# Side-chain changes in a minibinder against a Flavobacterium protein

Target sequence: MLSLSVACSGDDDNNDVVCTEEARAGLNVTVKDAETAQVLGEGVTVVAADGAYTETLQYLDAPAQFVGAWERAGTYTLTVTAEGYETFTSQPIAVGEDECHVISEIITVQLQPAD

Starting binder sequence: SISREELLRRIRAFVKRYGKENDPKVRALLELLRKGEMTMQDAARLMYILIKMVKKAGDDPTEVIRLIKDIFKIVQ

Structure prediction before any mutation:
């Protein structure tokens, strides 16, 4: 490694890649009542699963959404539950990453009122 | 649930295990948390540092996931 060898040192630009130093959530989920379009938060639970890994997403109040998979790439299935609503289960959602961060997925879930 | 003072103690213990208790960025961010002045952007910066420490060490992320949830609860 000495390189002074320039080839290795020429890679220093890659070693100097500047990533923003702020964590990004891989999953960003807004949940709405399917009939009224009201954004829901209270009483809603959002669970993300990637094989054996599971995580209950954390509710943020402003903006009202559920977030998680912080800097964790994977393929996730969401299960969204709330009293008075039918359970929602997503198709698989791929959360990718580049050399700096996960690539955030922005998802809106419509919950159907139960009868 | 968790108090700000207890969250600070847990984060300080966590970063100490990785030898980062005296890192100036960490100390500045923890001072913002202590004073109740941490923004959501500051929280994202602290979480990035904590996640990178775990990833670099190859450690289990369970504790950092719990710390992240508590940080958001206090800051929000």
């Amino acid at each position: 490694m000495l390189s002074l060898s320039v080839a290795c040192s020429g890679d220093d630009d890659n070693n100097d890649v500047v990533c923003t130093e702020e964590a990004r959530a891989g999953l960003n989920v807004t949940v709405k009542d399917a009939e009224t379009a009201q954004v829901l938060g209270e009483g809603v639970t959002v669970v993300a699963a990637d094989g054996a890994y599971t995580e209950t997403l954390q509710y943020l109040d402003a903006p009202a959404q559920f977030v998680g998979a912080w800097e964790r790439a994977g393929t996730y299935t969401l299960t969204v539950t709330a009293e008075g609503y039918e359970t929602f289960t997503s198709q698989p959602i791929a959360v990718g990453e580049d050399e700096c961060h996960v690539i955030s997925e922005i998802i809106t879930v419509q919950l159907q009122p139960a009868d | 649930s968790i108090s700000r003072e207890e969250l600070l103690r847990r984060i300080r213990a966590f970063v100490k295990r990785y030898g980062k208790e005296n890192d100036p960025k960490v100390r500045a961010l923890l001072e913002l948390l202590r004073k109740g002045e941490m923004t959501m952007q500051d929280a994202a910066r602290l979480m990035y540092i904590l996640i990178k420490m775990v990833k670099k060490a190859g450690d289990d992320p369970t504790e950092v996931i719990r710390l992240i949830k508590d940080i958001f609860k206090i800051v929000q």

The target is a carboxypeptidase regulatory-like domain-containing protein from Flavobacterium, possibly a single domain of it, and the binder is a 76-residue minibinder. Every structure here, and every gain, loss or tie, is computed rather than measured.

The target site combines acidic loop residues (Glu21, Glu22, Glu71), nonpolar surface (Ala23, Leu60, Trp70) and strand residues such as Tyr53, Thr56 and Gln58. The binder meets it mainly through helices 3 and 4. Each round modifies the incumbent, meaning the best design so far, and is judged against it.

## 1. Glutamine in place of Ile65

The predicted interaction gains strength over the starting design. On helix 4, isoleucine rests against target Tyr53, whereas glutamine hydrogen-bonds to the backbone of target Trp70. Binder Tyr48 also picks up contact with target Glu71 and a hydrogen bond to the backbone of target Cys100. An amide plausibly suits this spot because it can satisfy an exposed backbone group. This variant becomes the incumbent.

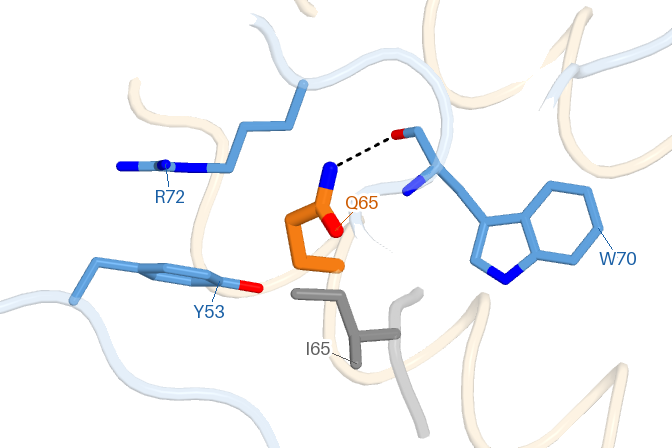
Glutamine in place of Ile65, with the old side chain gray, the new one orange, and target Tyr53, Trp70 and Arg72 blue. Here and below, any dashes link polar atoms that lie close in one sampled model; the text counts only contacts that most of the models share.

## 2. Threonine in place of Tyr48, isoleucine in place of Phe72

The pair seems to diminish predicted affinity sharply. In the incumbent, Tyr48 on helix 3 lies among target Glu21, Glu22, Ala23, Glu71 and His101, while Phe72 on helix 4 covers target Gln58, Leu60, Val67 and Trp70. The variant cannot be placed reliably on the target. Two smaller, branched residues probably leave gaps, but this round cannot divide the blame.

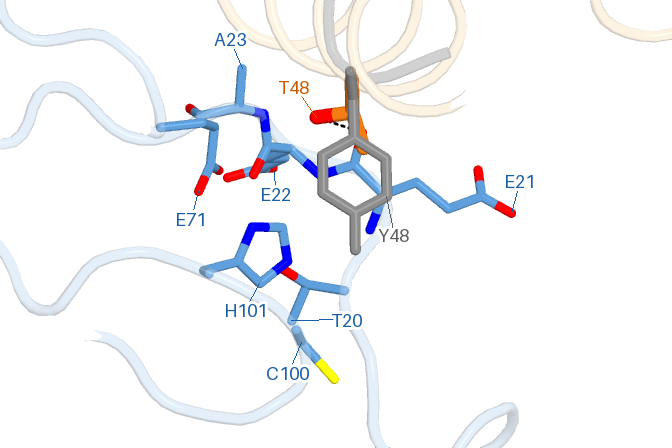
Threonine in place of Tyr48, near target Glu21, Glu22, Ala23 and His101.

## 3. Valine in place of Tyr48

In the model, this variant engages the target far less strongly than the incumbent does. Its placement is again uncertain, this time with binder Phe72 intact, so replacing the tyrosine is enough to do the damage. Valine presumably lacks the reach to span the target's loops.

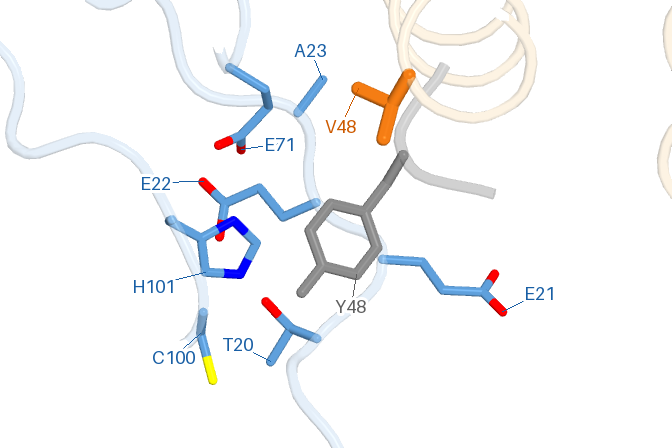
Valine in place of Tyr48, with target Glu21, Glu71, Cys100 and His101.

## 4. Phenylalanine in place of Gln41, methionine in place of Arg45

Computed annotation for this pair: affinity-reducing. Both original helix 3 residues hold target Glu22, Gln41 by a hydrogen bond and Arg45 by a salt bridge. Phenylalanine only leans on that glutamate, and methionine merely grazes it and target Glu21. Nonpolar groups appear to be poor partners for the carboxylate, though neither change is isolated here.

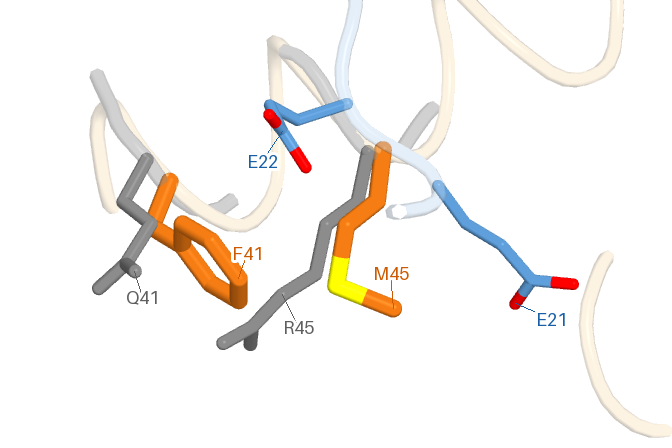
Phenylalanine in place of Gln41 and methionine in place of Arg45, beside target Glu21 and Glu22.

## 5. Isoleucine in place of Met47, tyrosine in place of Lys52

Following these helix 3 changes, the modelled complex is less stable. Met47 reaches target Ala23 and Trp70, but isoleucine reaches only Ala23. Lys52 brushes target Glu99 and Cys100, and tyrosine finds no lasting partner. Binder Tyr48 also loses target Glu71 and Cys100, and binder Lys55 its salt bridge to target Glu97. The shorter reach at position 47 may matter, but either change could be responsible.

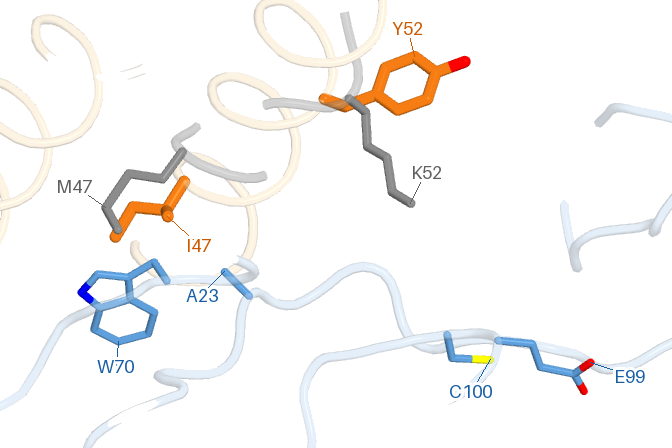
Isoleucine in place of Met47 and tyrosine in place of Lys52, with target Ala23, Trp70, Glu99 and Cys100.

## 6. Tyrosine in place of Gln41

The predicted interaction loses strength against the incumbent. Tyrosine still touches target Glu22 but does not reproduce glutamine's hydrogen bond, and binder Arg45 loses its salt bridge to the same residue. A bulky ring here, even one with a hydroxyl, seems to disturb both polar links.

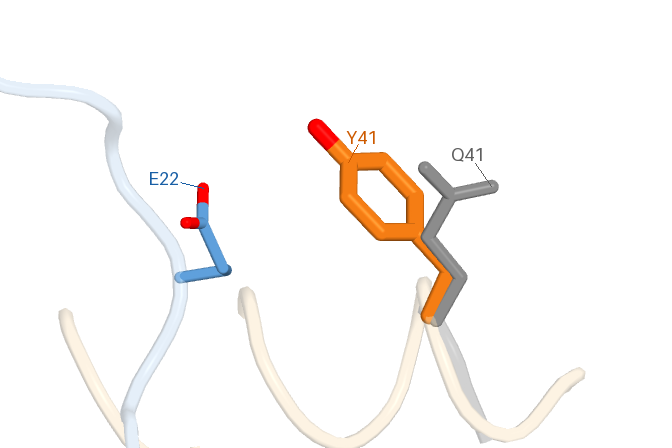
Tyrosine in place of Gln41, next to target Glu22.

## 7. Arginine in place of Phe72

This change seems to diminish computed affinity greatly. Arginine keeps contact with target Trp70 but gives up target Gln58, Leu60 and Val67, and binder Gln76 loses its hydrogen bond to the backbone of target Tyr59. A charged group is probably costly to bury in this largely nonpolar patch.

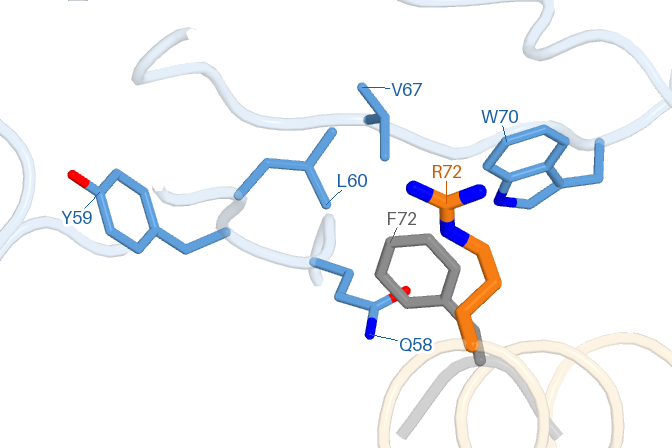
Arginine in place of Phe72, among target Gln58, Leu60, Val67 and Trp70.

## 8. Isoleucine in place of Lys55

The variant is predicted to engage the target much less strongly than the incumbent does. From helix 3, lysine hydrogen-bonds to the backbone of target Glu71 and pairs with target Glu97. Isoleucine, shorter and without an amine, makes no persistent contact, which likely explains the drop. Binder Tyr48 also loses target Glu71 and Cys100, while binder Gln76 gains contact with target Leu60.

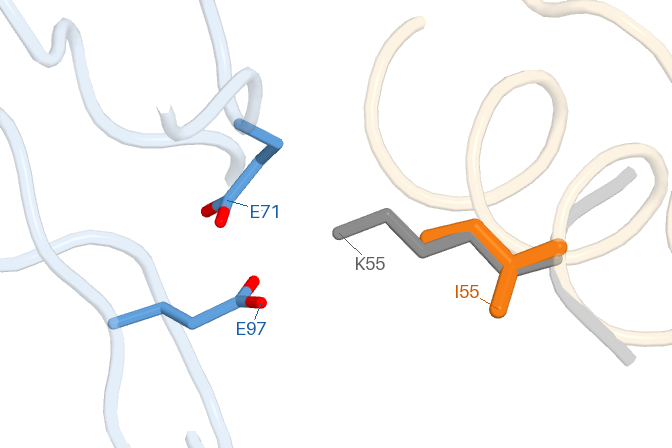
Isoleucine in place of Lys55, with target Glu71 and Glu97.

## 9. Histidine in place of Tyr48

Computed annotation for this change: strongly affinity-reducing. No trustworthy bound arrangement emerges, so there are no new contacts to interpret. Histidine is aromatic and can form hydrogen bonds, which suggests that the site depends on tyrosine's greater length or its larger, less polar ring.

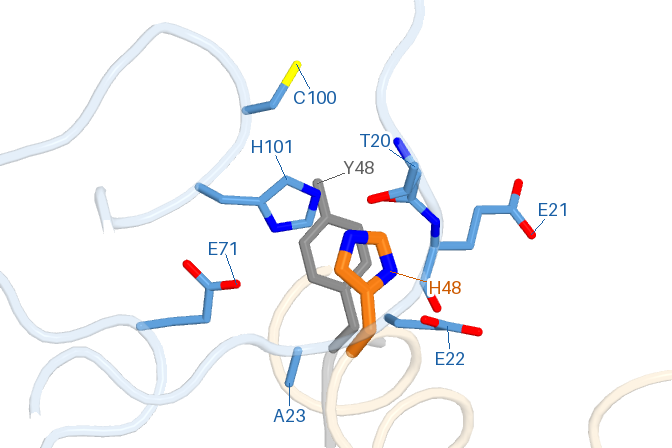
Histidine in place of Tyr48, near target Glu22, Ala23, Cys100 and His101.

## 10. Glutamine in place of Pro61

Following this change, the modelled complex is far more stable. Proline, on helix 4, has no regular partner, whereas glutamine extends to lie against target Arg72. The gain comes even though binder Phe72 loses target Val67 and binder Gln76 loses its bond to the target Tyr59 backbone. The added contact may be responsible, and removing proline may also relax the helix. The new incumbent carries Gln61 and Gln65.

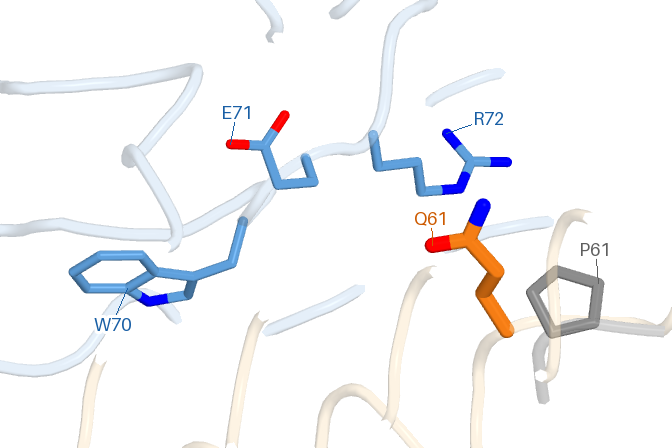
Glutamine in place of Pro61, beside target Trp70, Glu71 and Arg72.

## 11. Asparagine in place of Ala44, histidine in place of Ile51

The predicted interaction loses a great deal of strength against the incumbent. On helix 3, asparagine preserves alanine's contact with target Glu22 and its main-chain hydrogen bond to target Ala23. Histidine keeps isoleucine's contact with target Glu71 but not with Trp70. Binder Gln41 and Arg45 loosen their hold on target Glu22, and binder Lys55 loses its bond to the target Glu71 backbone, though binder Phe72 regains target Val67. Crowding or added polarity from either change could be the cause.

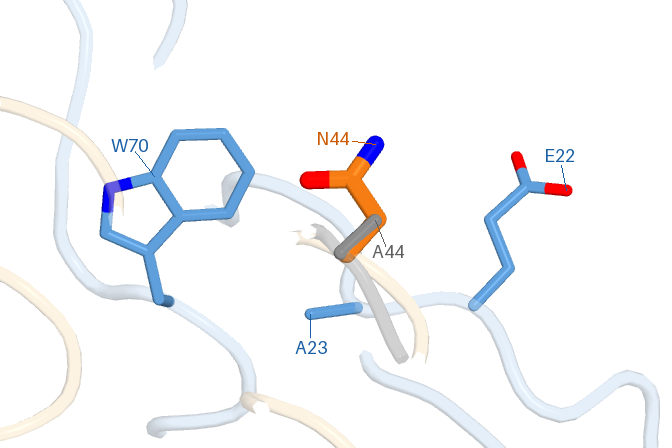
Asparagine in place of Ala44, with target Glu22, Ala23 and Trp70.

## 12. Asparagine in place of Lys25

The change seems to leave predicted affinity about intact. Lysine, on helix 2, forms a salt bridge with target Glu21, and asparagine has no consistent contact. The bridge apparently contributes little, as is common for ion pairs exposed to water. The incumbent keeps Lys25.

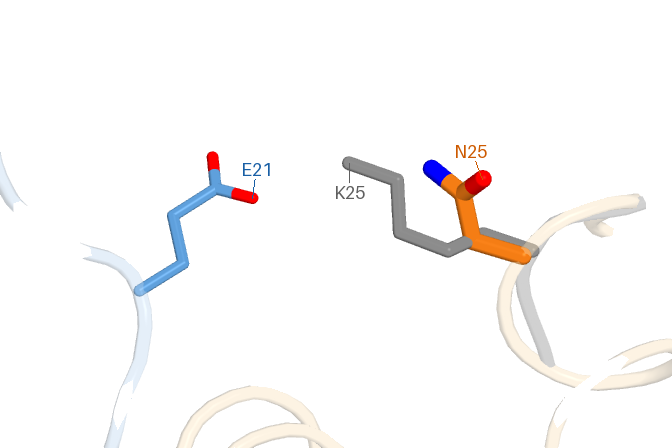
Asparagine in place of Lys25, with target Glu21.

## 13. Isoleucine in place of Thr62

In the model, this variant engages the target far less strongly than the incumbent does. Threonine, on helix 4, only skims target Tyr53, and isoleucine settles against it. However, binder Lys55 loses both its bond to the target Glu71 backbone and its salt bridge to target Glu97. The extra bulk may shift the binder, trading polar links for a local contact.

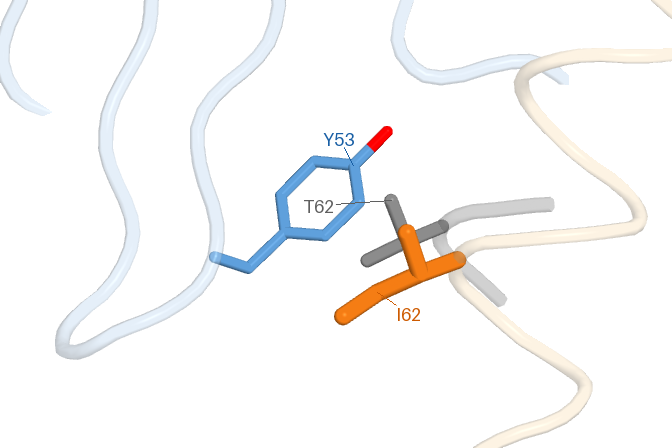
Isoleucine in place of Thr62, next to target Tyr53.

## 14. Asparagine in place of Lys69, leucine in place of Phe72

Computed annotation for this helix 4 pair: affinity-enhancing. Position 69 stays against target Gln58 but exchanges a salt bridge to target Glu55 and a main-chain bond to Gln58 for a hydrogen bond to the target Thr56 backbone. Leucine retains phenylalanine's contacts with target Gln58, Leu60 and Trp70.

Nearby, binder Gln65 closes against target Trp70, binder Lys73 meets target Gln58, and binder Gln76 recovers its bond to target Tyr59. Binder Tyr48 loses target Glu71 and Cys100, and binder Lys55 loses target Glu97, so those links appear dispensable. Helix 4 may simply sit better, though neither change can be credited alone. Both join the incumbent.

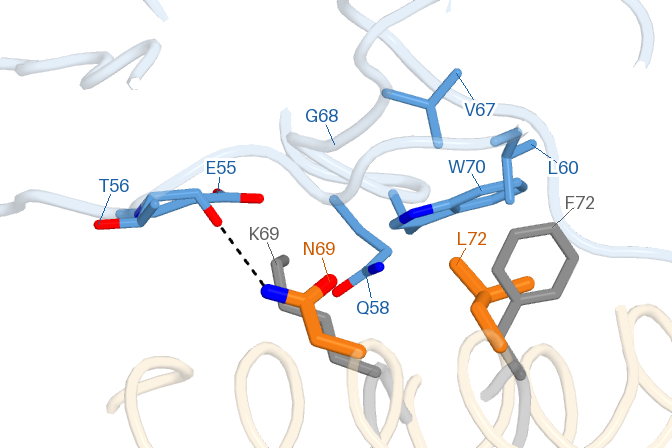
Asparagine in place of Lys69 and leucine in place of Phe72, with target Glu55, Thr56, Gln58, Leu60 and Trp70.

## 15. Arginine in place of Met47, glutamate in place of Gln76

Following these changes, the modelled complex is much less stable. Arginine hardly reaches methionine's partners, target Ala23 and Trp70. At the binder's C-terminus, glutamate forfeits glutamine's bonds to the backbone of target Tyr59 and Asp61 and only brushes target Leu60. Binder Asn69 loses target Thr56 and binder Leu72 loses target Trp70, and gains elsewhere do not compensate. Either new charge could be at fault, one facing nonpolar surface and the other near an aspartate.

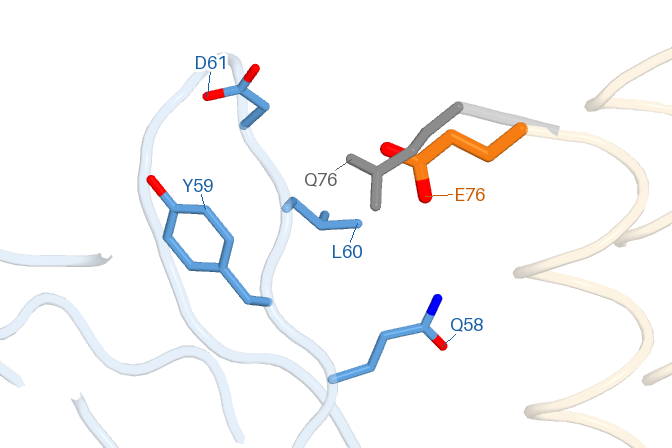
Glutamate in place of Gln76, alongside target Gln58, Tyr59, Leu60 and Asp61.

## 16. Arginine in place of Lys25

The predicted interaction roughly keeps the strength of the incumbent. Arginine preserves the salt bridge to target Glu21, and binder Arg45 adds close contact with target Glu22. Together with round 12, this suggests a tolerant position. The change is not carried forward.

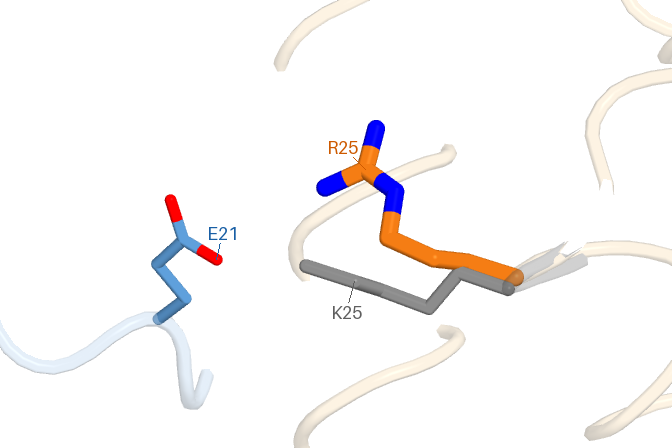
Arginine in place of Lys25, beside target Glu21.

## 17. Glutamate in place of Arg45, threonine in place of Tyr48

The pair seems to diminish computed affinity severely. Glutamate loses arginine's salt bridge to target Glu22 and is probably repelled. Threonine touches target Glu21 and bonds to the target Ala23 backbone, but misses target Glu22 and His101. Binder Lys25 and Gln41 also lose contacts with this acidic loop, while binder Gln65 gains target Ala69. Earlier rounds make the missing tyrosine a likely contributor, but its share is unknown.

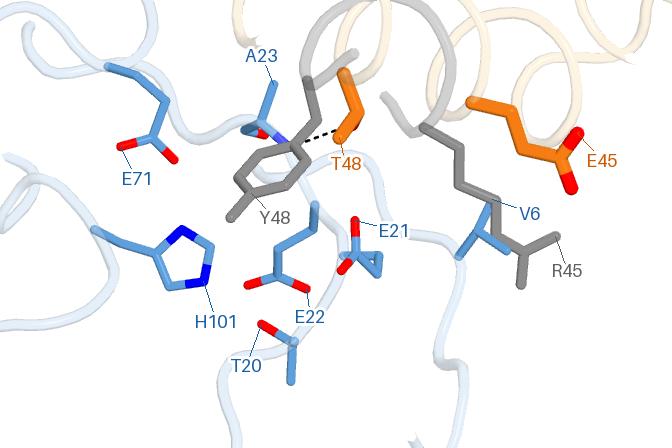
Glutamate in place of Arg45 and threonine in place of Tyr48, with target Glu21, Glu22, Ala23 and His101.

## The final design

The best design overall comes from round 14. It carries Gln61, Gln65, Asn69 and Leu72, has a confidently modelled interface, and is predicted to bind far more strongly than the start.

Final binder sequence: SISREELLRRIRAFVKRYGKENDPKVRALLELLRKGEMTMQDAARLMYILIKMVKKAGDDQTEVQRLINDILKIVQ

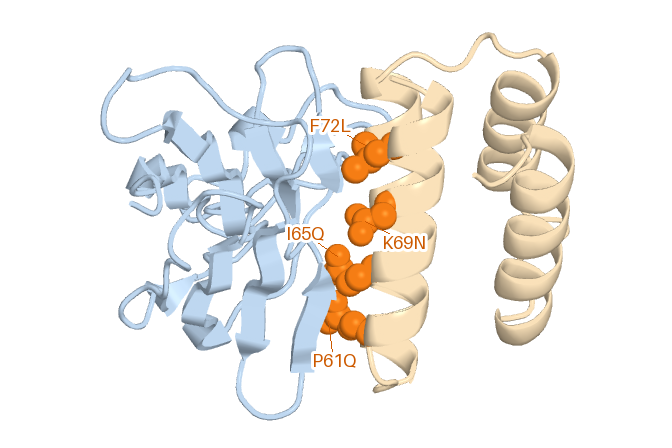
The whole final complex, with the target pale blue, the binder pale orange, and side chains that differ from the start as orange spheres.

## What this target wants from a binder

On binder helix 3, the predictions favor tyrosine at 48 to span the target's loops, glutamine at 41 and arginine at 45 to hold target Glu22, and lysine at 55. Every variant that loses this lysine's bond to the target Glu71 backbone fares far worse. They also favor keeping a small residue at 44 and nonpolar ones at 47 and 51 against target Trp70, although that evidence comes from paired changes.

On binder helix 4, they favor neutral amides: glutamine at 61 against target Arg72, glutamine at 65 bonded to the target Trp70 backbone, and asparagine at 69, tested only alongside leucine at 72. Position 72 suits a hydrophobic side chain, which need not be aromatic. The terminal Gln76 adds bonds to the target backbone, and binder position 25 accepts lysine, arginine or asparagine.

The predictions disfavor smaller residues at binder position 48, rings at 41, isoleucine at 55 or 62, and arginine at 72. Less certainly, they disfavor arginine at 47 and glutamate at 45 or 76. Although the target is acidic, positive charge appears useful only where it meets a suitable polar partner, and the surface around target Trp70 and Leu60 is best met with uncharged side chains.